The binder covers a mixed surface of the Acinetobacter sulfur relay protein TusB/DsrH, where helices, strands and loops present hydrophobic side chains alongside polar and charged ones. Every structure and outcome described here comes from computation, and none from a binding experiment.

Target sequence: MSNHTLYLIQSNYAATAQILEQLAQIYTPVDQIILMGEAVLQLEHSFLQNLPQIYMLENDAELLTQPLPDQVKLVNFADFADLCLGFNRCISMK

Starting minibinder, 83 residues: MTAEEIIESLLSRADEIEIVSEEPGFSMKHVKLNGKYFLVILVGEDEEGYEDFDYDRAVVGYSEDDSGVYDFITIDELKEIIN

Structure prediction before any mutation:
Amino acid sequence: MSNHTLYLIQSNYAATAQILEQLAQIYTPVDQIILMGEAVLQLEHSFLQNLPQIYMLENDAELLTQPLPDQVKLVNFADFADLCLGFNRCISMK
Amino acid sequence: MTAEEIIESLLSRADEIEIVSEEPGFSMKHVKLNGKYFLVILVGEDEEGYEDFDYDRAVVGYSEDDSGVYDFITIDELKEIIN
Repeated sequence: MSNHTLYLIQSNYAATAQILEQLAQIYTPVDQIILMGEAVLQLEHSFLQNLPQIYMLENDAELLTQPLPDQVKLVNFADFADLCLGFNRCISMK
Repeated sequence: MTAEEIIESLLSRADEIEIVSEEPGFSMKHVKLNGKYFLVILVGEDEEGYEDFDYDRAVVGYSEDDSGVYDFITIDELKEIIN
């Protein structure tokens, strides 16, 4: 079993860009990212655009008006709880 | 003690609670108790302003510092840490 980190990104719109720059320094291919809240509005950030898959809370995807890229996997609240079971730890980015 | 009782004991005793998200059927909080830090995620079925969480599906993270890095723990582990 490997140590996988789930990155919880729920920062406000302005702060999220800086957080994604930080995440680009530490992210590894076995990690996963979930966007929540206003952070979903930074979906076009270059770091995220280069990832093969990212998660997003379904409720928060309603903030977006454009069709989602295929790399985005929507999860509801129950799916989010199940997603966490696949990881040893999380990092709450603020 | 049930999962609900253990989690509610943490929340009621907390020195600090930061609400990260609170919506119908979803609650995410950072909690501080006695110099220890917790991430508490509660999920439920009610989407219309009710809070009816399924505490058996709760996700709890634990950290000894205020780093934002949480190890996921079981409810039994939570009980041991806060008692």

On the target, F77, A78, F80, A81, D82 and C84 form a helical patch. Strands contribute L8, M36 and the stretch from R89 to S92, while loops supply Q10, F87, N88 and K94. The binder meets this surface mainly with its strands. Each step makes one or two swaps in the working design, the best variant up to that point, and is judged against it.

## Step 1: F72E

Binder F72, on strand 5, lies against target C84, F87, N88, R89 and C90 and shares a backbone hydrogen bond with N88. What does glutamate do here?

Prediction: The variant is a poorer predicted binder and is set aside. E72 only grazes the site, and the backbone bond is gone. A charged side chain probably cannot replace the ring's broad nonpolar contact.

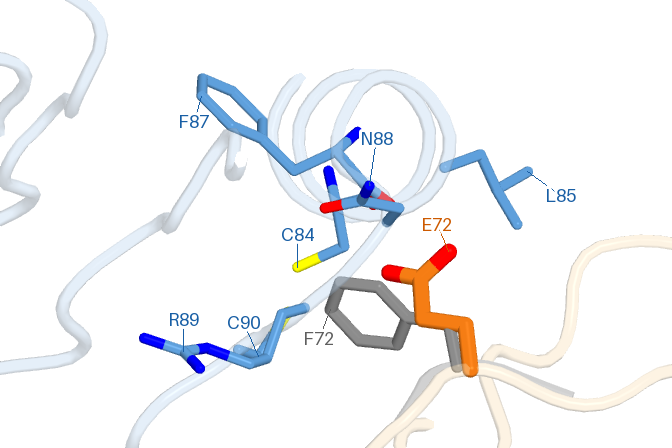
F72E is shown with target C84, L85 and F87 to C90, with the old side chain gray, the new one orange and target residues blue. Only one of the repeated predictions is pictured each time, with dashes for its possible hydrogen bonds; the text counts only contacts that most of the models share.

## Step 2: M28A/V69W

Binder M28, on strand 2, touches target L8 and M36, while V69, on strand 5, touches target R89 and I91. What follows from shrinking the first and enlarging the second?

Prediction: The result is a comparable predicted binder, so the working design stays. A28 loses methionine's contacts, whereas W69 keeps valine's and adds target I26. A loss and a gain may cancel, or neither swap may matter much.

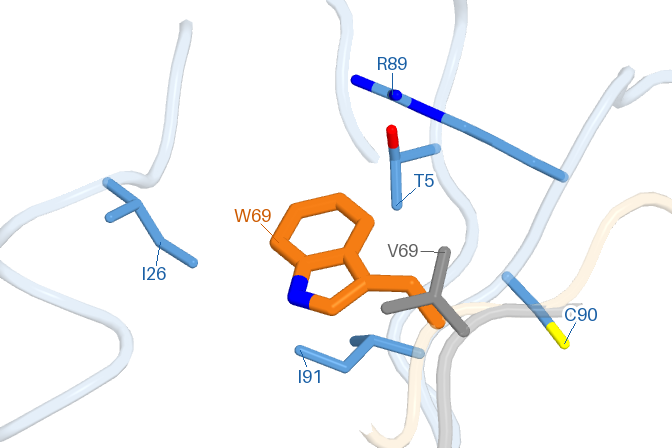
V69W is shown with target T5, I26, R89, C90 and I91.

## Step 3: F26V/V69K

Binder F26, on strand 2, rests against target L57, F77 and F80, and V69 against target R89 and I91. How do valine and lysine compare?

Prediction: This pair makes a poorer predicted binder and is dropped. V26 reaches only F77, and K69 only I91. Lost aromatic packing is a plausible cause, as is a positive charge near target R89, but the two cannot be separated here.

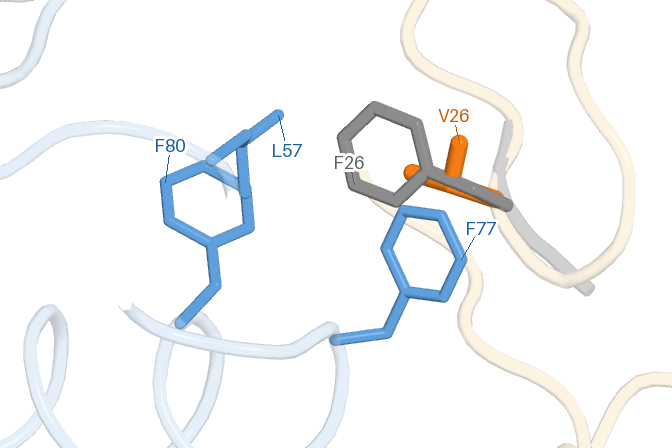
F26V is shown with target L57, F77 and F80.

## Step 4: M28F/R57Y

Binder M28 contacts target L8 and M36. R57, in a binder loop, touches target A78 and forms a salt bridge with D82. What if both become aromatic?

Prediction: Predicted binding is about unchanged, and neither swap is kept. F28 adds target F80 to methionine's contacts, while Y57 moves onto A81 and gives up the salt bridge. Extra hydrophobic packing may offset the lost charge pair.

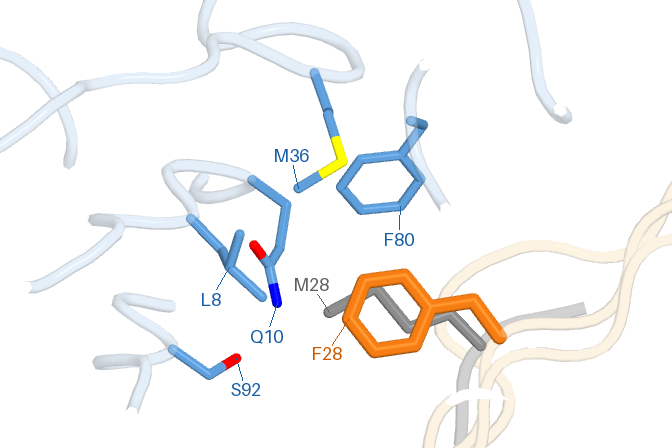
M28F is shown with target L8, Q10, M36, F80 and S92.

## Step 5: F26V/G68I

Binder F26 meets target L57, F77 and F80, and loop residue G68 makes a backbone hydrogen bond with target S92. What is the effect of a branched side chain at each?

Prediction: A far poorer predicted binder results, and it is discarded. V26 again retains only F77. I68 leans on target I91 without the S92 bond, and binder R57 loses its salt bridge. Weakening both the helical and strand contacts may explain the drop, though each swap's share is unknown.

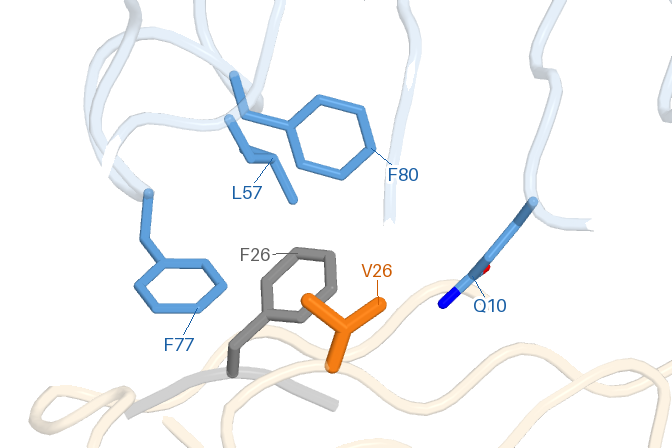
F26V is shown with target Q10, L57, F77 and F80.

## Step 6: V43K

Binder V43, on strand 3, sits against target F77 and A81. How does lysine fare in its place?

Prediction: With lysine, the design is a far poorer predicted binder, so valine stays. K43 touches A78 and A81 but leaves F77, and binder E23 loses its hydrogen bond to target N59. A long, charged side chain probably fits badly on this nonpolar patch.

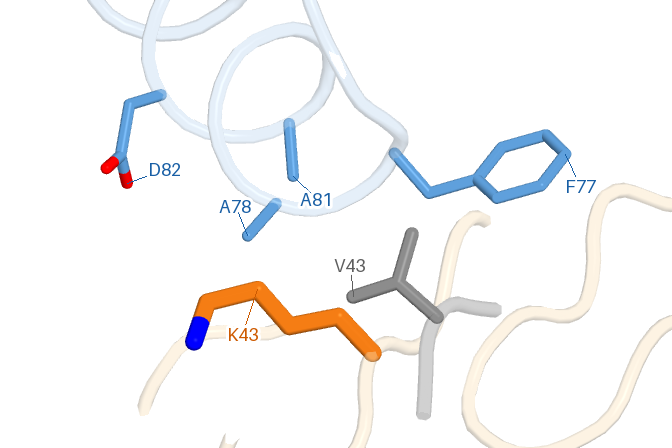
V43K is shown with target F77, A78, A81 and D82.

## Step 7: V20Q/G68L

Binder V20, on strand 1, touches target Q10, while G68 bonds to target S92 through its backbone. What do glutamine and leucine change?

Prediction: The variant is a better predicted binder and becomes the working design. Q20 still touches Q10. L68 keeps the backbone bond and adds packing against target S92 and K94, although binder H30 loses its own bond to S92. Unlike isoleucine, leucine branches away from the backbone, which may let it add contact without disturbing the pairing. Neither swap is tested alone, so the credit belongs to the pair.

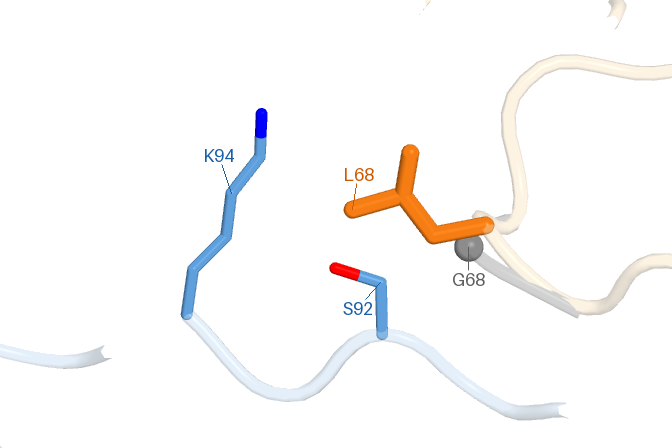
G68L is shown with target S92 and K94.

## Step 8: L39W/R57Y

Binder L39, on strand 3, only brushes target L8 and C90. Binder R57 touches target A78, hydrogen-bonds to its backbone and pairs with D82. What happens with tryptophan and tyrosine?

Prediction: Together they give a far poorer predicted binder and are not retained. W39 contacts target L8, F80, C84 and C90, while Y57 touches A78 and A81 but loses both polar links. Since R57Y was part of a neutral pair in step 4, crowding by tryptophan is a reasonable suspect, though the lost links may also count.

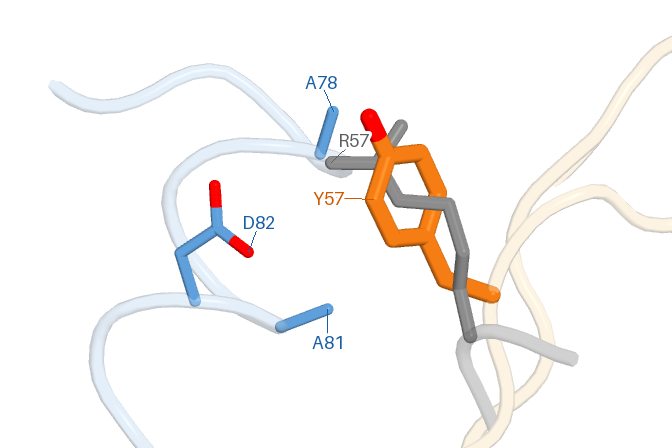
R57Y is shown with target A78, A81 and D82.

## Step 9: F72Y

Binder F72 nestles among target C84 and F87 to C90, with its backbone bonded to N88. What difference does an added hydroxyl make?

Prediction: The tyrosine variant is a far poorer predicted binder and is set aside. Y72 touches the same residues but lacks the backbone bond. The hydroxyl may be hard to accommodate and may displace the strand, though the contacts alone do not explain so large a penalty.

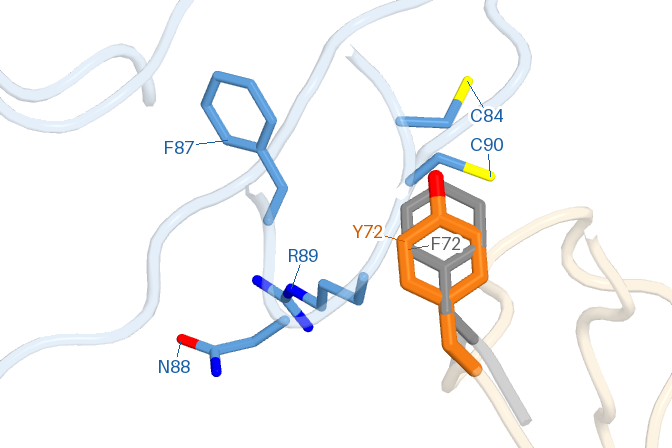
F72Y is shown with target C84, F87, N88, R89 and C90.

## Step 10: F26V

In the working design, binder F26 lies on target F77 and F80. What does valine do without a second swap?

Prediction: Alone, it yields a far poorer predicted binder, and F26 stays. V26 loses F80, binder V43 loses target A81, and the salt bridge from binder R57 to target D82 breaks. The ring probably helps seat the binder along the whole helical patch.

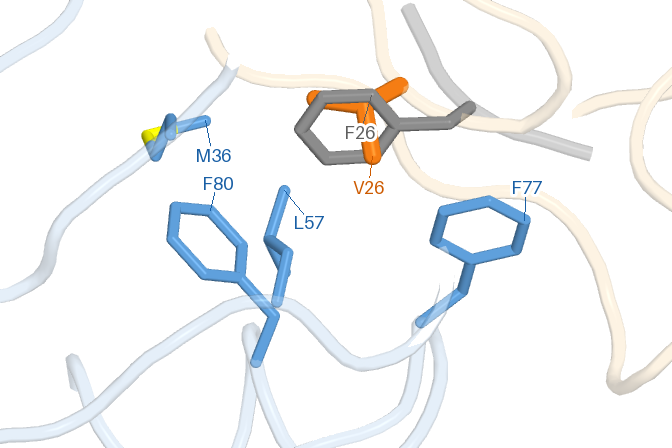
F26V is shown with target M36, L57, F77 and F80.

## Step 11: Y70A

Binder Y70, on strand 5, both rests on target C90 and shares a backbone hydrogen bond with it. What if it is trimmed to alanine?

Prediction: The trimmed design is a poorer predicted binder and is dropped. A70 keeps the hydrogen bond but loses the packing, suggesting that the side chain contributes beyond the backbone pairing.

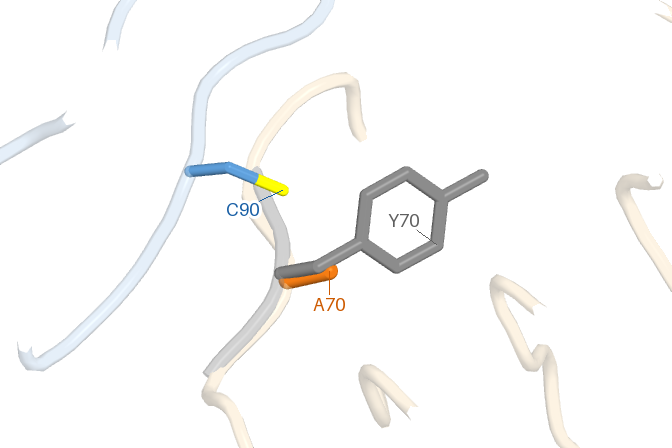
Y70A is shown with target C90.

## Step 12: V43A

Binder V43 spans target F77 and A81. How does a smaller nonpolar residue compare?

Prediction: Alanine makes a poorer predicted binder, so valine remains. A43 touches F77 but no longer reaches A81. Taken with the lysine result, this suggests that the position needs enough bulk as well as nonpolar character.

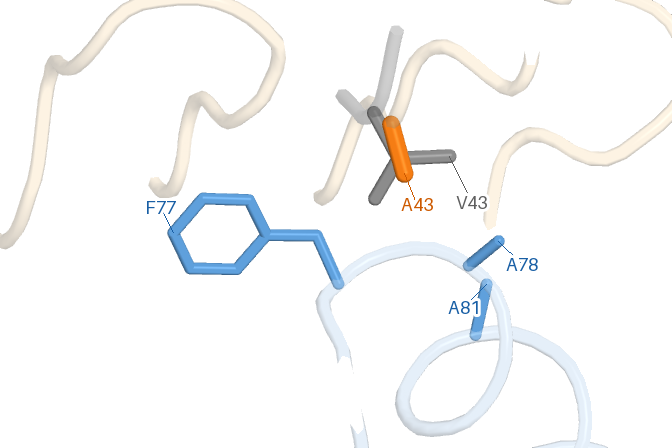
V43A is shown with target F77, A78 and A81.

## Step 13: F72Q

Binder F72 contacts target C84 and F87 to C90 and bonds to the N88 backbone. What does a neutral, polar side chain do there?

Prediction: This is a poorer predicted binder, and the swap is not kept. Q72 preserves the N88 bond, hydrogen-bonds to the backbones of C84 and F87, and touches target L85. The new bonds apparently do not repay the lost ring packing, perhaps because polar groups must shed water to form them.

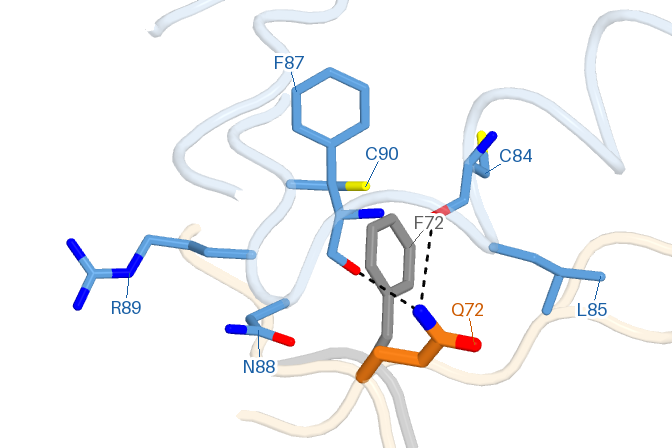
F72Q is shown with target C84, L85 and F87 to C90.

## Step 14: G49S

Binder G49 lies in a loop and has no lasting contact with the target. What comes of swapping it for serine?

Prediction: Serine gives a better predicted binder, which becomes the working design. S49 makes no lasting contact either, although binder F26 now also touches target M36. The contacts offer no direct explanation. Serine is less flexible than glycine and might steady the loop.

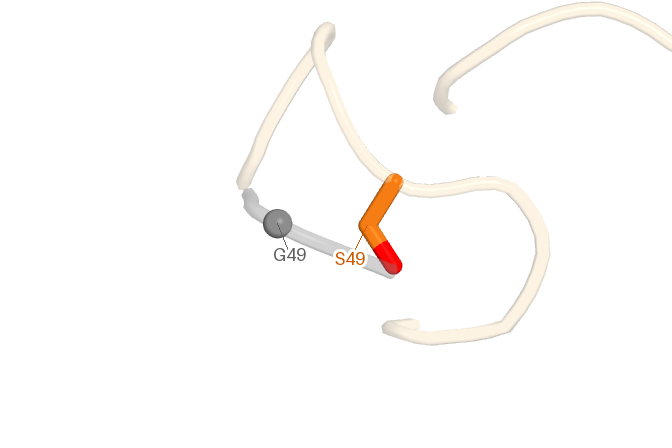
G49S is shown with the old binder laid onto the new pose and no target residue near enough to draw.

## Step 15: E18K/V59K

Binder E18, on strand 1, forms a salt bridge with target K94, and V59, on strand 4, sits on target A81 and C84. What if both become lysine?

Prediction: The outcome is a far poorer predicted binder, which is discarded. K18 has no stable target contact, binder Q20 loses a hydrogen bond to K94, and K59 trades A81 for L85. Charge reversal near K94 and a charge on the nonpolar helix face could both contribute.

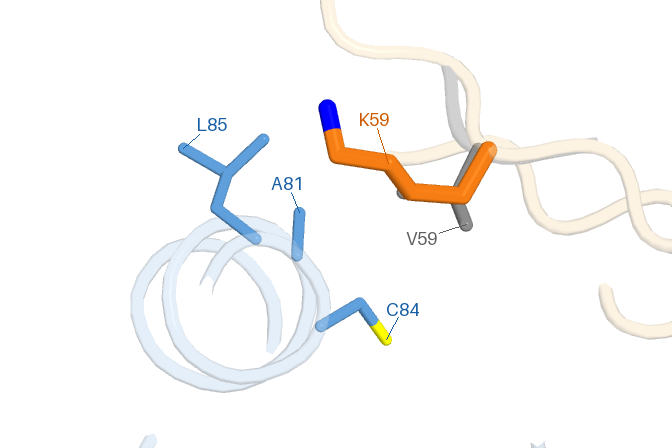
V59K is shown with target A81, C84 and L85.

## Step 16: L39M/V43E

Binder L39 lightly touches target L8 and C90, while V43 lies against target F77 and A81. How do methionine and glutamate fare?

Prediction: They make a poorer predicted binder, and the working design stands. M39 sits more firmly on L8 and C90, while E43 keeps F77 but trades A81 for A78. Glutamate is the likelier cause, given the other swaps at 43, but it is not tested alone.

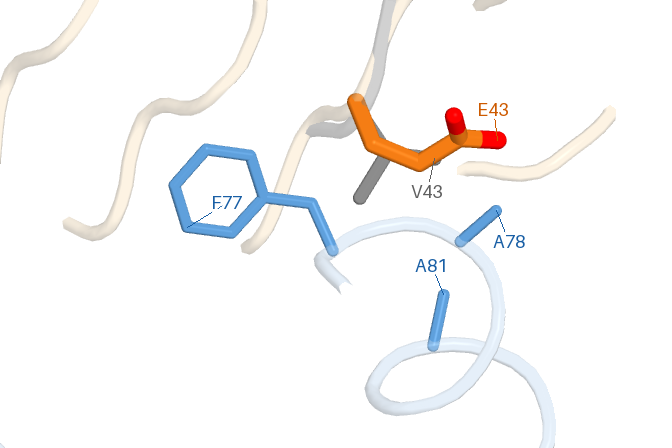
V43E is shown with target F77, A78 and A81.

## The resulting design

The best design overall carries V20Q/G49S/G68L. It is a far better predicted binder than the start, and its interface is modelled with confidence.

Final sequence: MTAEEIIESLLSRADEIEIQSEEPGFSMKHVKLNGKYFLVILVGEDEESYEDFDYDRAVVGYSEDDSLVYDFITIDELKEIIN

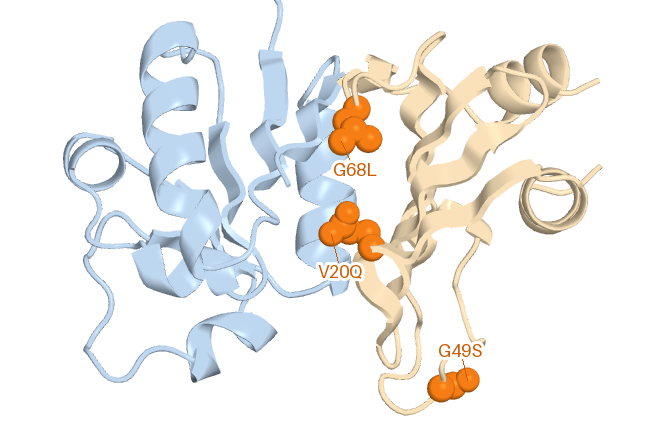
The whole final complex is shown with the target pale blue, the binder pale orange and side chains that differ from the start as orange spheres.

## What this target wants

On the target's helical patch, the predictions favor an aromatic ring at binder position 26, against F77 and F80, and a compact hydrophobic residue at 43, where valine outperforms both alanine and lysine. Binder I41 and V59 extend this nonpolar face. Salt bridges from binder R57 to target D82 and from binder E18 to target K94 accompany it, although no single swap tests these four positions.

Along the target's N88 to S92 stretch, the predictions favor backbone hydrogen bonds from binder positions 68, 70 and 72 combined with side-chain packing. Phenylalanine is the best residue tried at 72, tyrosine outperforms alanine at 70, and leucine at 68 is favored together with glutamine at 20. Away from the interface, serine is preferred to glycine at 49. Binder positions 28 and 69 appear more tolerant, judging only from paired swaps.

The predictions argue against shrinking binder residues 26, 43 or 70, adding polar groups at 72, or placing charges against the nonpolar helix face. Tryptophan at 39 is also suspect: added contacts do not by themselves make a better predicted binder.